User: The target is the ribonuclease P/MRP 25kDa subunit from Percomorphaceae.

Target sequence: MRVKEGSKIRNLLQFASDRMQGEGDSTRTAVRQVVFTGSGRGITKTITCVEILKRKVEGLHQLSKLYFKTVNEIWESPQQEAAALTVETTVPAICILLSKDPLDPQEPGYQPPHPQCS

Starting binder: SDDTILRILLIILEGLAEAVIGPYFNGEGEDDDDDDVDPEIILIALLDAIISFSAIAARKVKRVKDKKLRKKMRDIIEKARRLVEFIEANN

Computed backbone of the complex, before any changes:
């Protein structure tokens, strides 16, 4: 699931929850893993969604990968006479895997399931 | 590399802190849109994320040789800790 700055947290959580629990309109087998990705200003919302989902669905293992990615921005003059200027921009990015199945705890970025207090 | 991971963690922690303070005060993401999710639940998630990423950063900061980067990260970790304490005291 790609998370952008304008994404609605409720919609992302409902979709992921329905897919992981096999509820809603789908009669398909519940998925055991979901991936959230975000970059730039979308990272905060990505992390927020993941933390909320981990509390809603018990037993989720987490693996997070952090990296920089390059995106191309095109700058054009109003007249379009100059060749379009492509500006390479480096932005931070995160890819978060949530899994009902155990993951390698030695893999960098692993987090165990959220503990549940009685 | 540890330097690269730490730089991303710095950006992430700054963004999480900004989300706690800024978007809820500046009206971005109208209340109706963000009120579809309980604001208290969002705040708790942000605080937990700050705690988790601060712990990861604290482990990695001691491997980094760049003194400026280490100082920036330690400052952000302390700011994040104080922010969590402030928010919890007001709940």
């Amino acid at each position: 699931m790609r998370v952008k700055e304008g994404s609605k947290i409720r919609n992302l959580l409902q979709f992921a929850s329905d897919r992981m629990q096999g509820e809603g309109d789908s009669t398909r087998t519940a998925v055991r893993q979901v991936v959230f990705t975000g970059s730039g200003r979308g990272i905060t919302k990505t992390i927020t969604c993941v933390e909320i989902l981990k509390r809603k669905v018990e037993g989720l293992h987490q693996l997070s990968k952090l990296y920089f990615k390059t995106v191309n921005e095109i700058w054009e003059s109003p007249q379009q006479e100059a060749a379009a200027l492509t500006v390479e921009t480096t932005v931070p990015a995160i890819c978060i895997l949530l899994s009902k199945d155990p993951l390698d705890p030695q893999e960098p970025g692993y987090q165990p399931p959220h503990p549940q207090c009685s | 590399s540890d330097d690269t991971i730490l730089r991303i963690l710095l950006i992430i922690l700054e963004g999480l802190a900004e989300a706690v303070i800024g978007p809820y005060f500046n009206g971005e993401g109208e209340d109706d849109d963000d009120d579809d999710v309980d604001p208290e639940i969002i705040l708790i998630a942000l605080l937990d994320a700050i705690i988790s990423f601060s712990a990861i950063a604290a482990r990695k900061v001691k491997r980094v040789k760049d003194k400026k980067l280490r100082k920036k990260m330690r400052d952000i970790i302390e700011k994040a800790r104080r922010l969590v304490e402030f928010i919890e005291a007001n709940n």

Advisor: All structures and binding outcomes here are predicted from modelled interfaces, not measured.

User: The first mutant carries I42T and S52L in binder helix 2. Ile42 grazes target Ile9, Thr48 and Ile52, and Ser52 grazes target Gln111. What happens?

Advisor: The modelled interface deteriorates sharply, with no reliable pose. Threonine may weaken a nonpolar contact, or leucine may crowd its site. The starting design remains the reference.

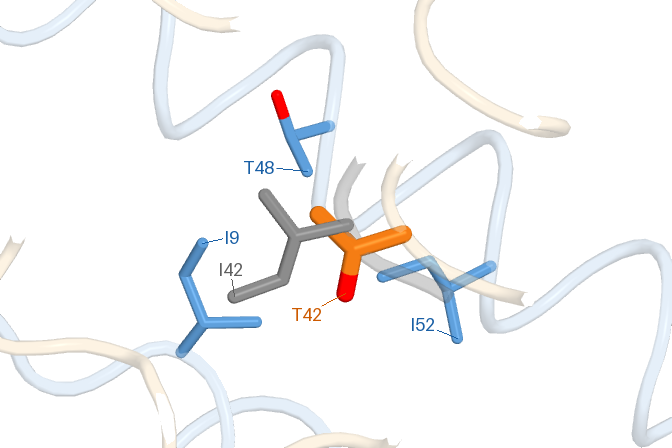
I42T near target Ile9, Thr48 and Ile52, with the old side chain gray, the new one orange and target residues blue. These views use one predicted model apiece and draw its polar contacts as dashes; the text goes by what most predictions agree on, which may be fewer bonds.

User: What about L16Q and F53G? Leu16 brushes target Thr44 and Ile47, while Phe53 rests on target Ile47 and Ile94.

Advisor: The calculation strongly disfavors the pair and cannot settle on a pose. Both substitutions remove hydrophobic surface, and glycine may also loosen helix 2.

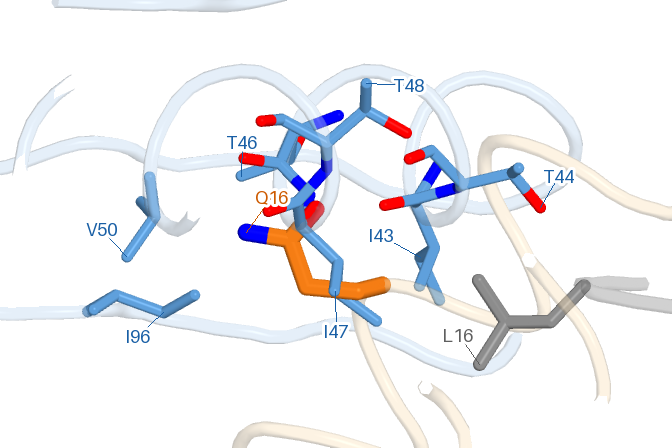
L16Q, overlaid on the earlier pose, near target Ile43, Thr44 and Ile47.

User: And I5T, G15N and A19E in helix 1? Ile5 skims target Leu66, and the other two skim target Thr44.

Advisor: The modelled interface holds about level, so the reference stays. Thr5 and Asn15 remain marginal, while Glu19 packs against and hydrogen-bonds to target Thr44. Binder Ile12 gains target Ile47 but binder Ile11 loses target Pro92, so the changes may cancel.

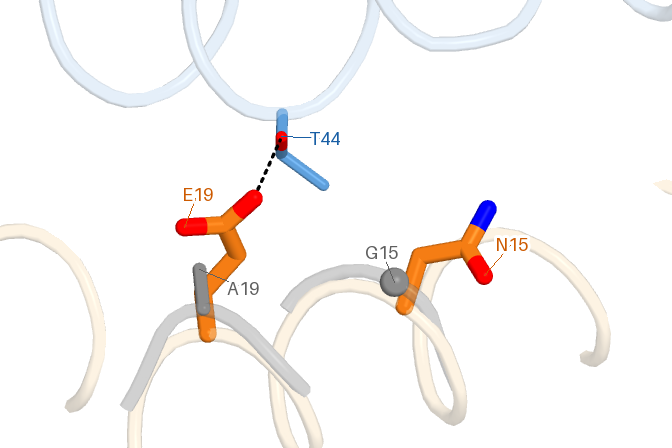
A19E and G15N beside target Thr44.

User: Next are D33A, F53Y and I56F. Loop residue Asp33 has no steady partner, Phe53 sits on target Ile47 and Ile94, and Ile56 grazes target Gln111.

Advisor: This mutant outperforms in silico and becomes the reference. Tyr53 keeps the ring's packing and adds hydrogen bonds to target Gln62 and Ser64, while Phe56 lies against target Pro108 and Gly109. Ala33 has no steady partner. Both aromatics plausibly help, though neither is tested alone.

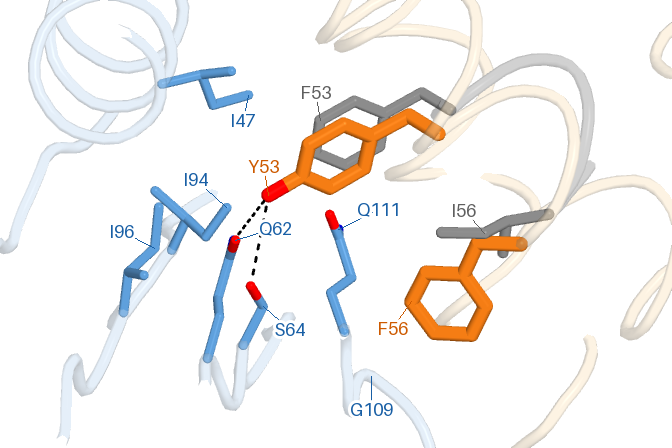
F53Y and I56F with target Ile47, Gln62, Ser64, Ile94 and Gly109.

User: How do G15L, D31Y and A45F fare? Gly15 lies just by target Thr44, Asp31 has no stable contact, and Ala45 packs against target Ile52.

Advisor: They underperform badly in silico, leaving no dependable pose. Phenylalanine may be too large where alanine already meets the target, but the other substitutions could contribute.

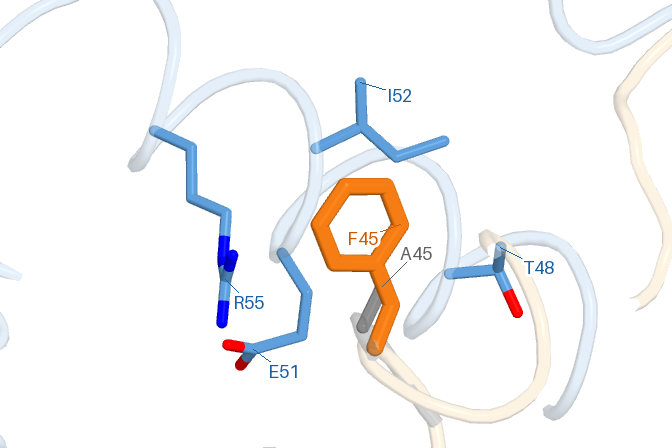
A45F near target Thr48, Glu51, Ile52 and Arg55.

User: Consider I8R, L9M and D36Q. Ile8 covers target Leu66, Tyr67, Phe68 and Pro92, Leu9 meets target Leu66, and Asp36 forms a salt bridge with target Arg10.

Advisor: The modelled interface deteriorates severely, and the binder's placement becomes uncertain. Arginine brings charge to a hydrophobic patch and glutamine cannot form the salt bridge, either of which could be costly.

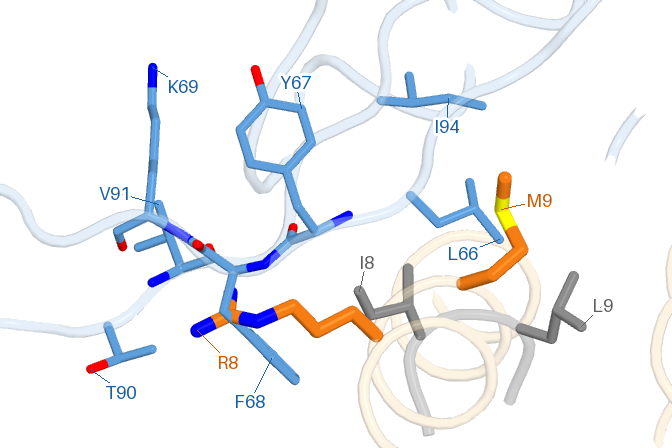
I8R and L9M, overlaid on the earlier pose, near target Leu66, Tyr67 and Phe68.

User: What of I11M, I41V and D48M? Ile11 touches target Pro92 and Ile41 target Ile52. Asp48 pairs with target Arg55, close to the like charge of target Glu51.

Advisor: The calculation heavily disfavors them. Met11 adds target Phe68 and Val41 keeps its partner, but Met48 only skims target Glu51, Arg55 and His114. Binder Asp36 also loses its bridge to target Arg10. The lost ion pairs probably outweigh any relief from repulsion.

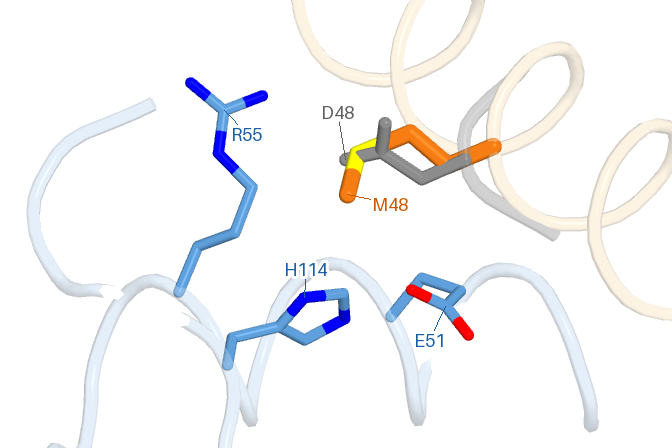
D48M with target Glu51, Arg55 and His114.

User: And I8F, L9I and R59K? Ile8 lies on target Leu66 through Phe68 and Pro92, Leu9 on target Leu66, and Arg59 grazes target Tyr110.

Advisor: This mutant underperforms by a wide margin in silico, without a trustworthy pose. Positions 8 and 9 stay hydrophobic, so side-chain shape may matter there too.

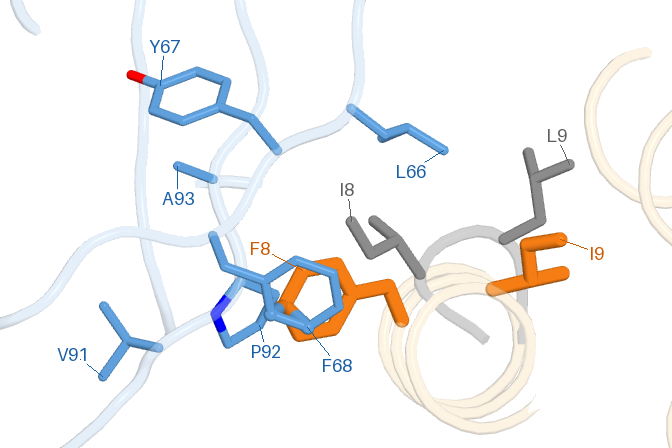
I8F and L9I near target Leu66, Tyr67, Phe68 and Pro92.

User: Now take V37Y, I44Q and S52G. Loop residue Val37 contacts target Ile9 and Arg10, Ile44 brushes target Arg55, and Ser52 now hydrogen-bonds to target Gln111.

Advisor: The modelled interface improves, making this the reference. Tyr37 spans target Arg10, Leu13 and Ile52, and Gln44 packs against target Arg55. Gly52 gives up the hydrogen bond, but binder Asp48 and Tyr53 gain packing on target Glu51 and Ser64, respectively. The broader packing likely compensates.

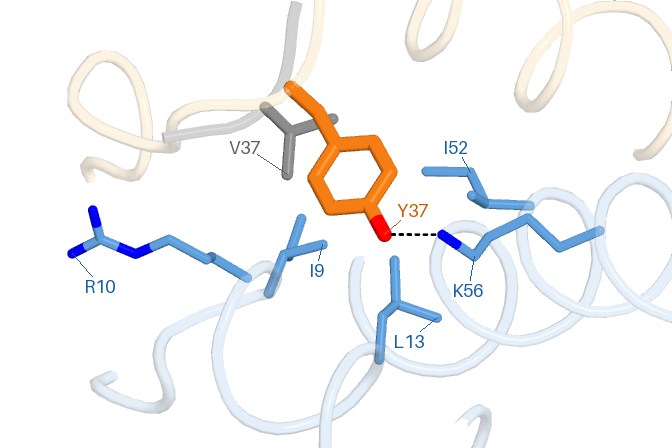
V37Y with target Ile9, Arg10, Leu13 and Ile52.

User: What do D3L, E30W and G52H do? Asp3 has no steady partner, Glu30 skims target Lys45, and Gly52 skims target Gln111.

Advisor: The calculation favors them, and all are carried forward. His52 packs against target Gln111, while Leu3 and Trp30 make no lasting contact. In the binder's loop, Asp31 gains a salt bridge to target Lys45 and Asp34 a hydrogen bond to target Ile9's backbone. Some packing on target Glu51 and Pro92 disappears, and the benefit may be indirect.

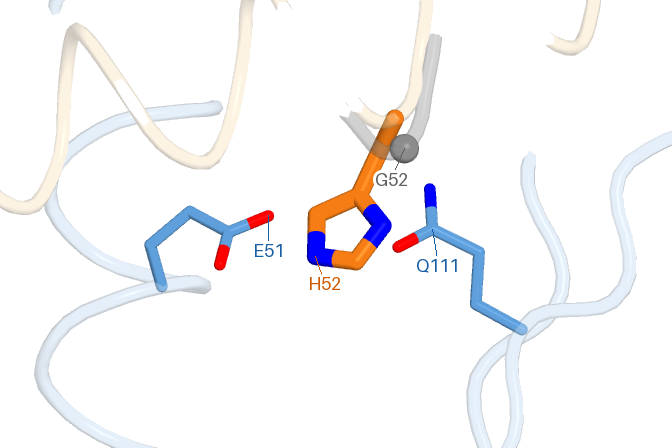
G52H beside target Glu51 and Gln111.

User: How about A33E, I42W and F56L? Ala33's backbone now hydrogen-bonds to target Lys8, Ile42 packs on target Ile9, and Phe56 on target Pro108 and Gly109.

Advisor: The modelled interface deteriorates greatly. Trp42 reaches target Ile9, Thr48 and Ile52, but Glu33 and Leu56 hold no steady contacts, and binder Asp34 loses target Ile9 and Lys45. The bulky tryptophan may displace the loop, and leucine seems unable to replace the ring.

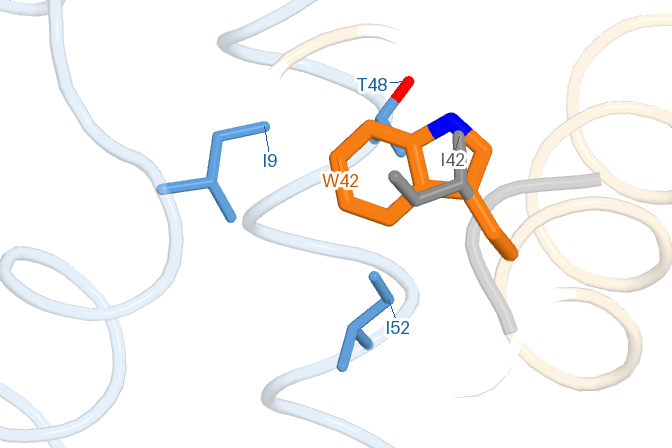
I42W with target Ile9, Thr48 and Ile52.

User: Then I5T and H52G? Ile5 grazes target Leu66, and His52 rests against target Gln111.

Advisor: The pair outperforms in silico and becomes the reference. Both new residues make only glancing contact, but binder Asp48 again packs on target Glu51, and binder Tyr53 on target Ser64. Those contacts also accompanied Gly52 earlier, suggesting that it lets helix 2 settle closer.

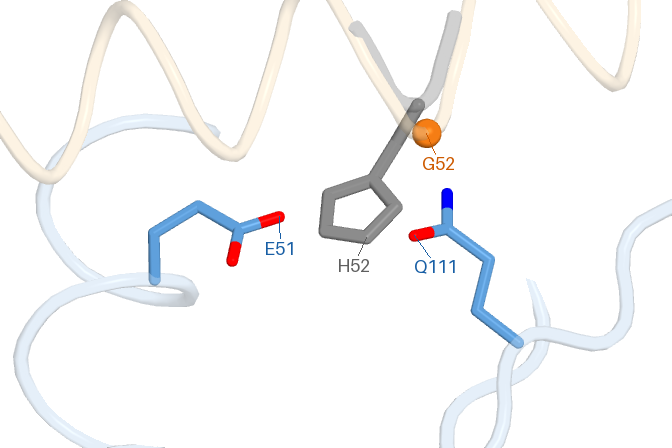
H52G beside target Glu51 and Gln111.

User: What happens with A19D, I41V and A58K? Ala19 brushes target Thr44, Ile41 meets target Ile52, and Ala58 has no regular partner.

Advisor: They are disfavored by the calculation. Asp19 hydrogen-bonds to target Thr44, Val41 retains target Ile52, and Lys58 stays free. The contacts do not explain the decline, though both mutants containing the smaller Val41 fall behind.

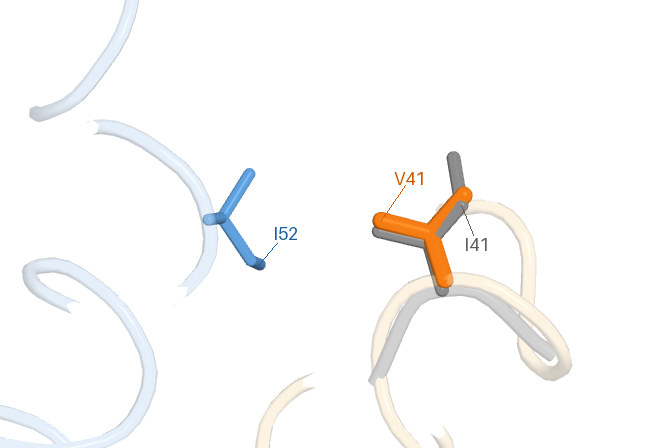
I41V against target Ile52.

User: And T4E, G15A and R63K? Thr4 lies on target Phe68, Gly15 skims target Thr44, and Arg63 makes no steady contact.

Advisor: This mutant underperforms in silico. The substituted positions keep their contact patterns, but binder Ala33 loses target Lys8, and binder Asp35 replaces Asp34 at target Ile9's backbone. That loop shift may be the cost, though its cause is unclear.

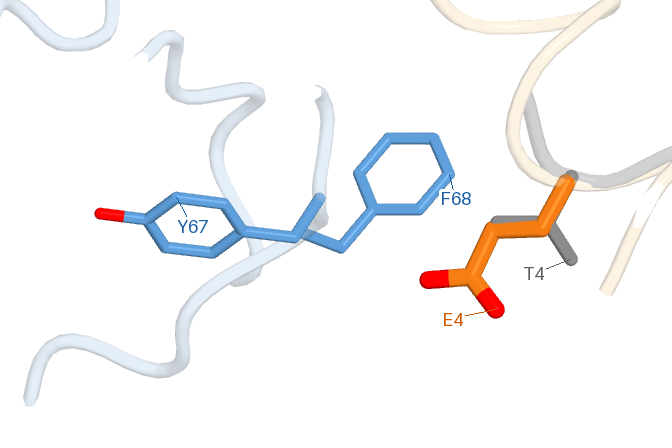
T4E near target Tyr67 and Phe68.

User: Consider D36E, I42T and Y53L. Asp36 forms salt bridges with target Lys8 and Arg10, and Ile42 touches target Ile9. Tyr53 packs around target Ile47 and Ile94 and hydrogen-bonds to target Gln62 and Ser64.

Advisor: The calculation strongly disfavors this mutant and finds no convincing pose. Leucine lacks the ring and hydroxyl, threonine is less hydrophobic, and glutamate moves the charge outward. Any of these could be responsible.

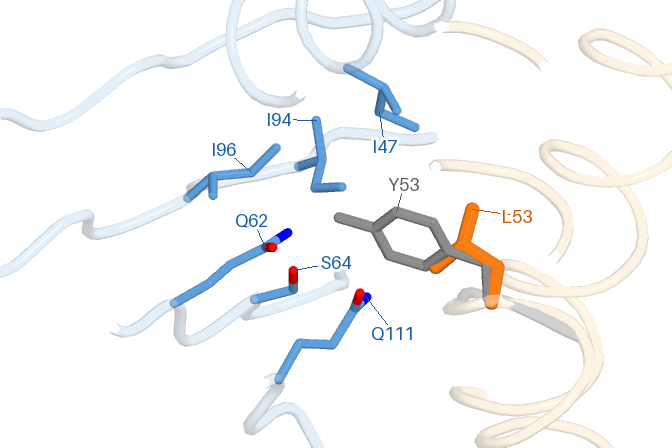
Y53L, overlaid on the earlier pose, near target Ile47, Gln62, Ser64 and Ile94.

User: What about G15L, L46F and K60I? Gly15 grazes target Thr44, Leu46 target Thr44 and Thr48, and Lys60 target Pro108.

Advisor: The modelled interface deteriorates. Phe46 packs on target Thr48 and Ile60 on target Pro108, while Leu15 stays marginal. However, the binder's loop loses its salt bridges to target Lys45 and its hydrogen bond to target Lys8, which probably outweighs the added packing.

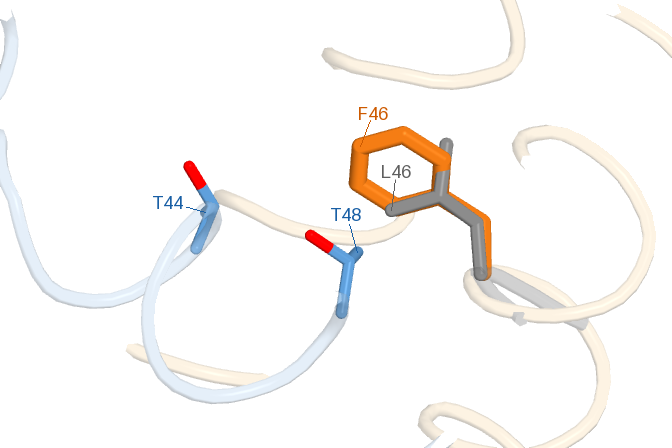
L46F near target Thr44 and Thr48.

User: Which design is best overall, and what does this target want?

Advisor: The best is the reference reached with I5T and H52G, whose confidently modelled interface is far better than the starting one. It carries D3L, I5T, E30W, D33A, V37Y, I44Q, S52G, F53Y and I56F.

Final binder: SDLTTLRILLIILEGLAEAVIGPYFNGEGWDDADDDYDPEIILQALLDAIIGYSAFAARKVKRVKDKKLRKKMRDIIEKARRLVEFIEANN

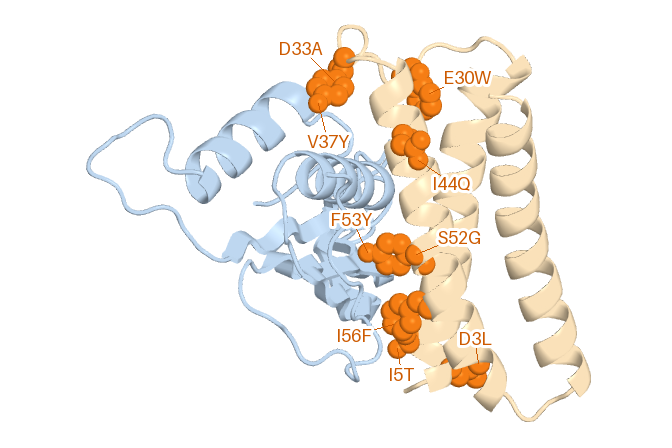
The final complex, with the target pale blue, the binder pale orange and side chains changed from the start as orange spheres.

Most substitutions come in groups, so single-position preferences are inferences. In binder helix 1, the predictions favor aliphatic Ile8, Leu9 and Ile12 on the hydrophobic patch around target Leu66.

In helix 2, they favor Tyr53, which combines packing on target Ile47 and Ile94 with hydrogen bonds to target Gln62 and Ser64, and aromatic Phe56 against target Pro108 and Gly109. They also favor isoleucines at 41 and 42, small residues at 45 and 52, and Gln44 and Asp48 facing target Arg55.

In the binder's loop, acidic Asp31, Asp34 and Asp36 complement target Lys45, Lys8 and Arg10, while Tyr37 supplies broad packing.

The predictions argue against charge or a ring at binder position 8, dropping the aromatics at 53 or 56, removing the acids at 36 or 48, and adding bulk that costs the loop its polar contacts.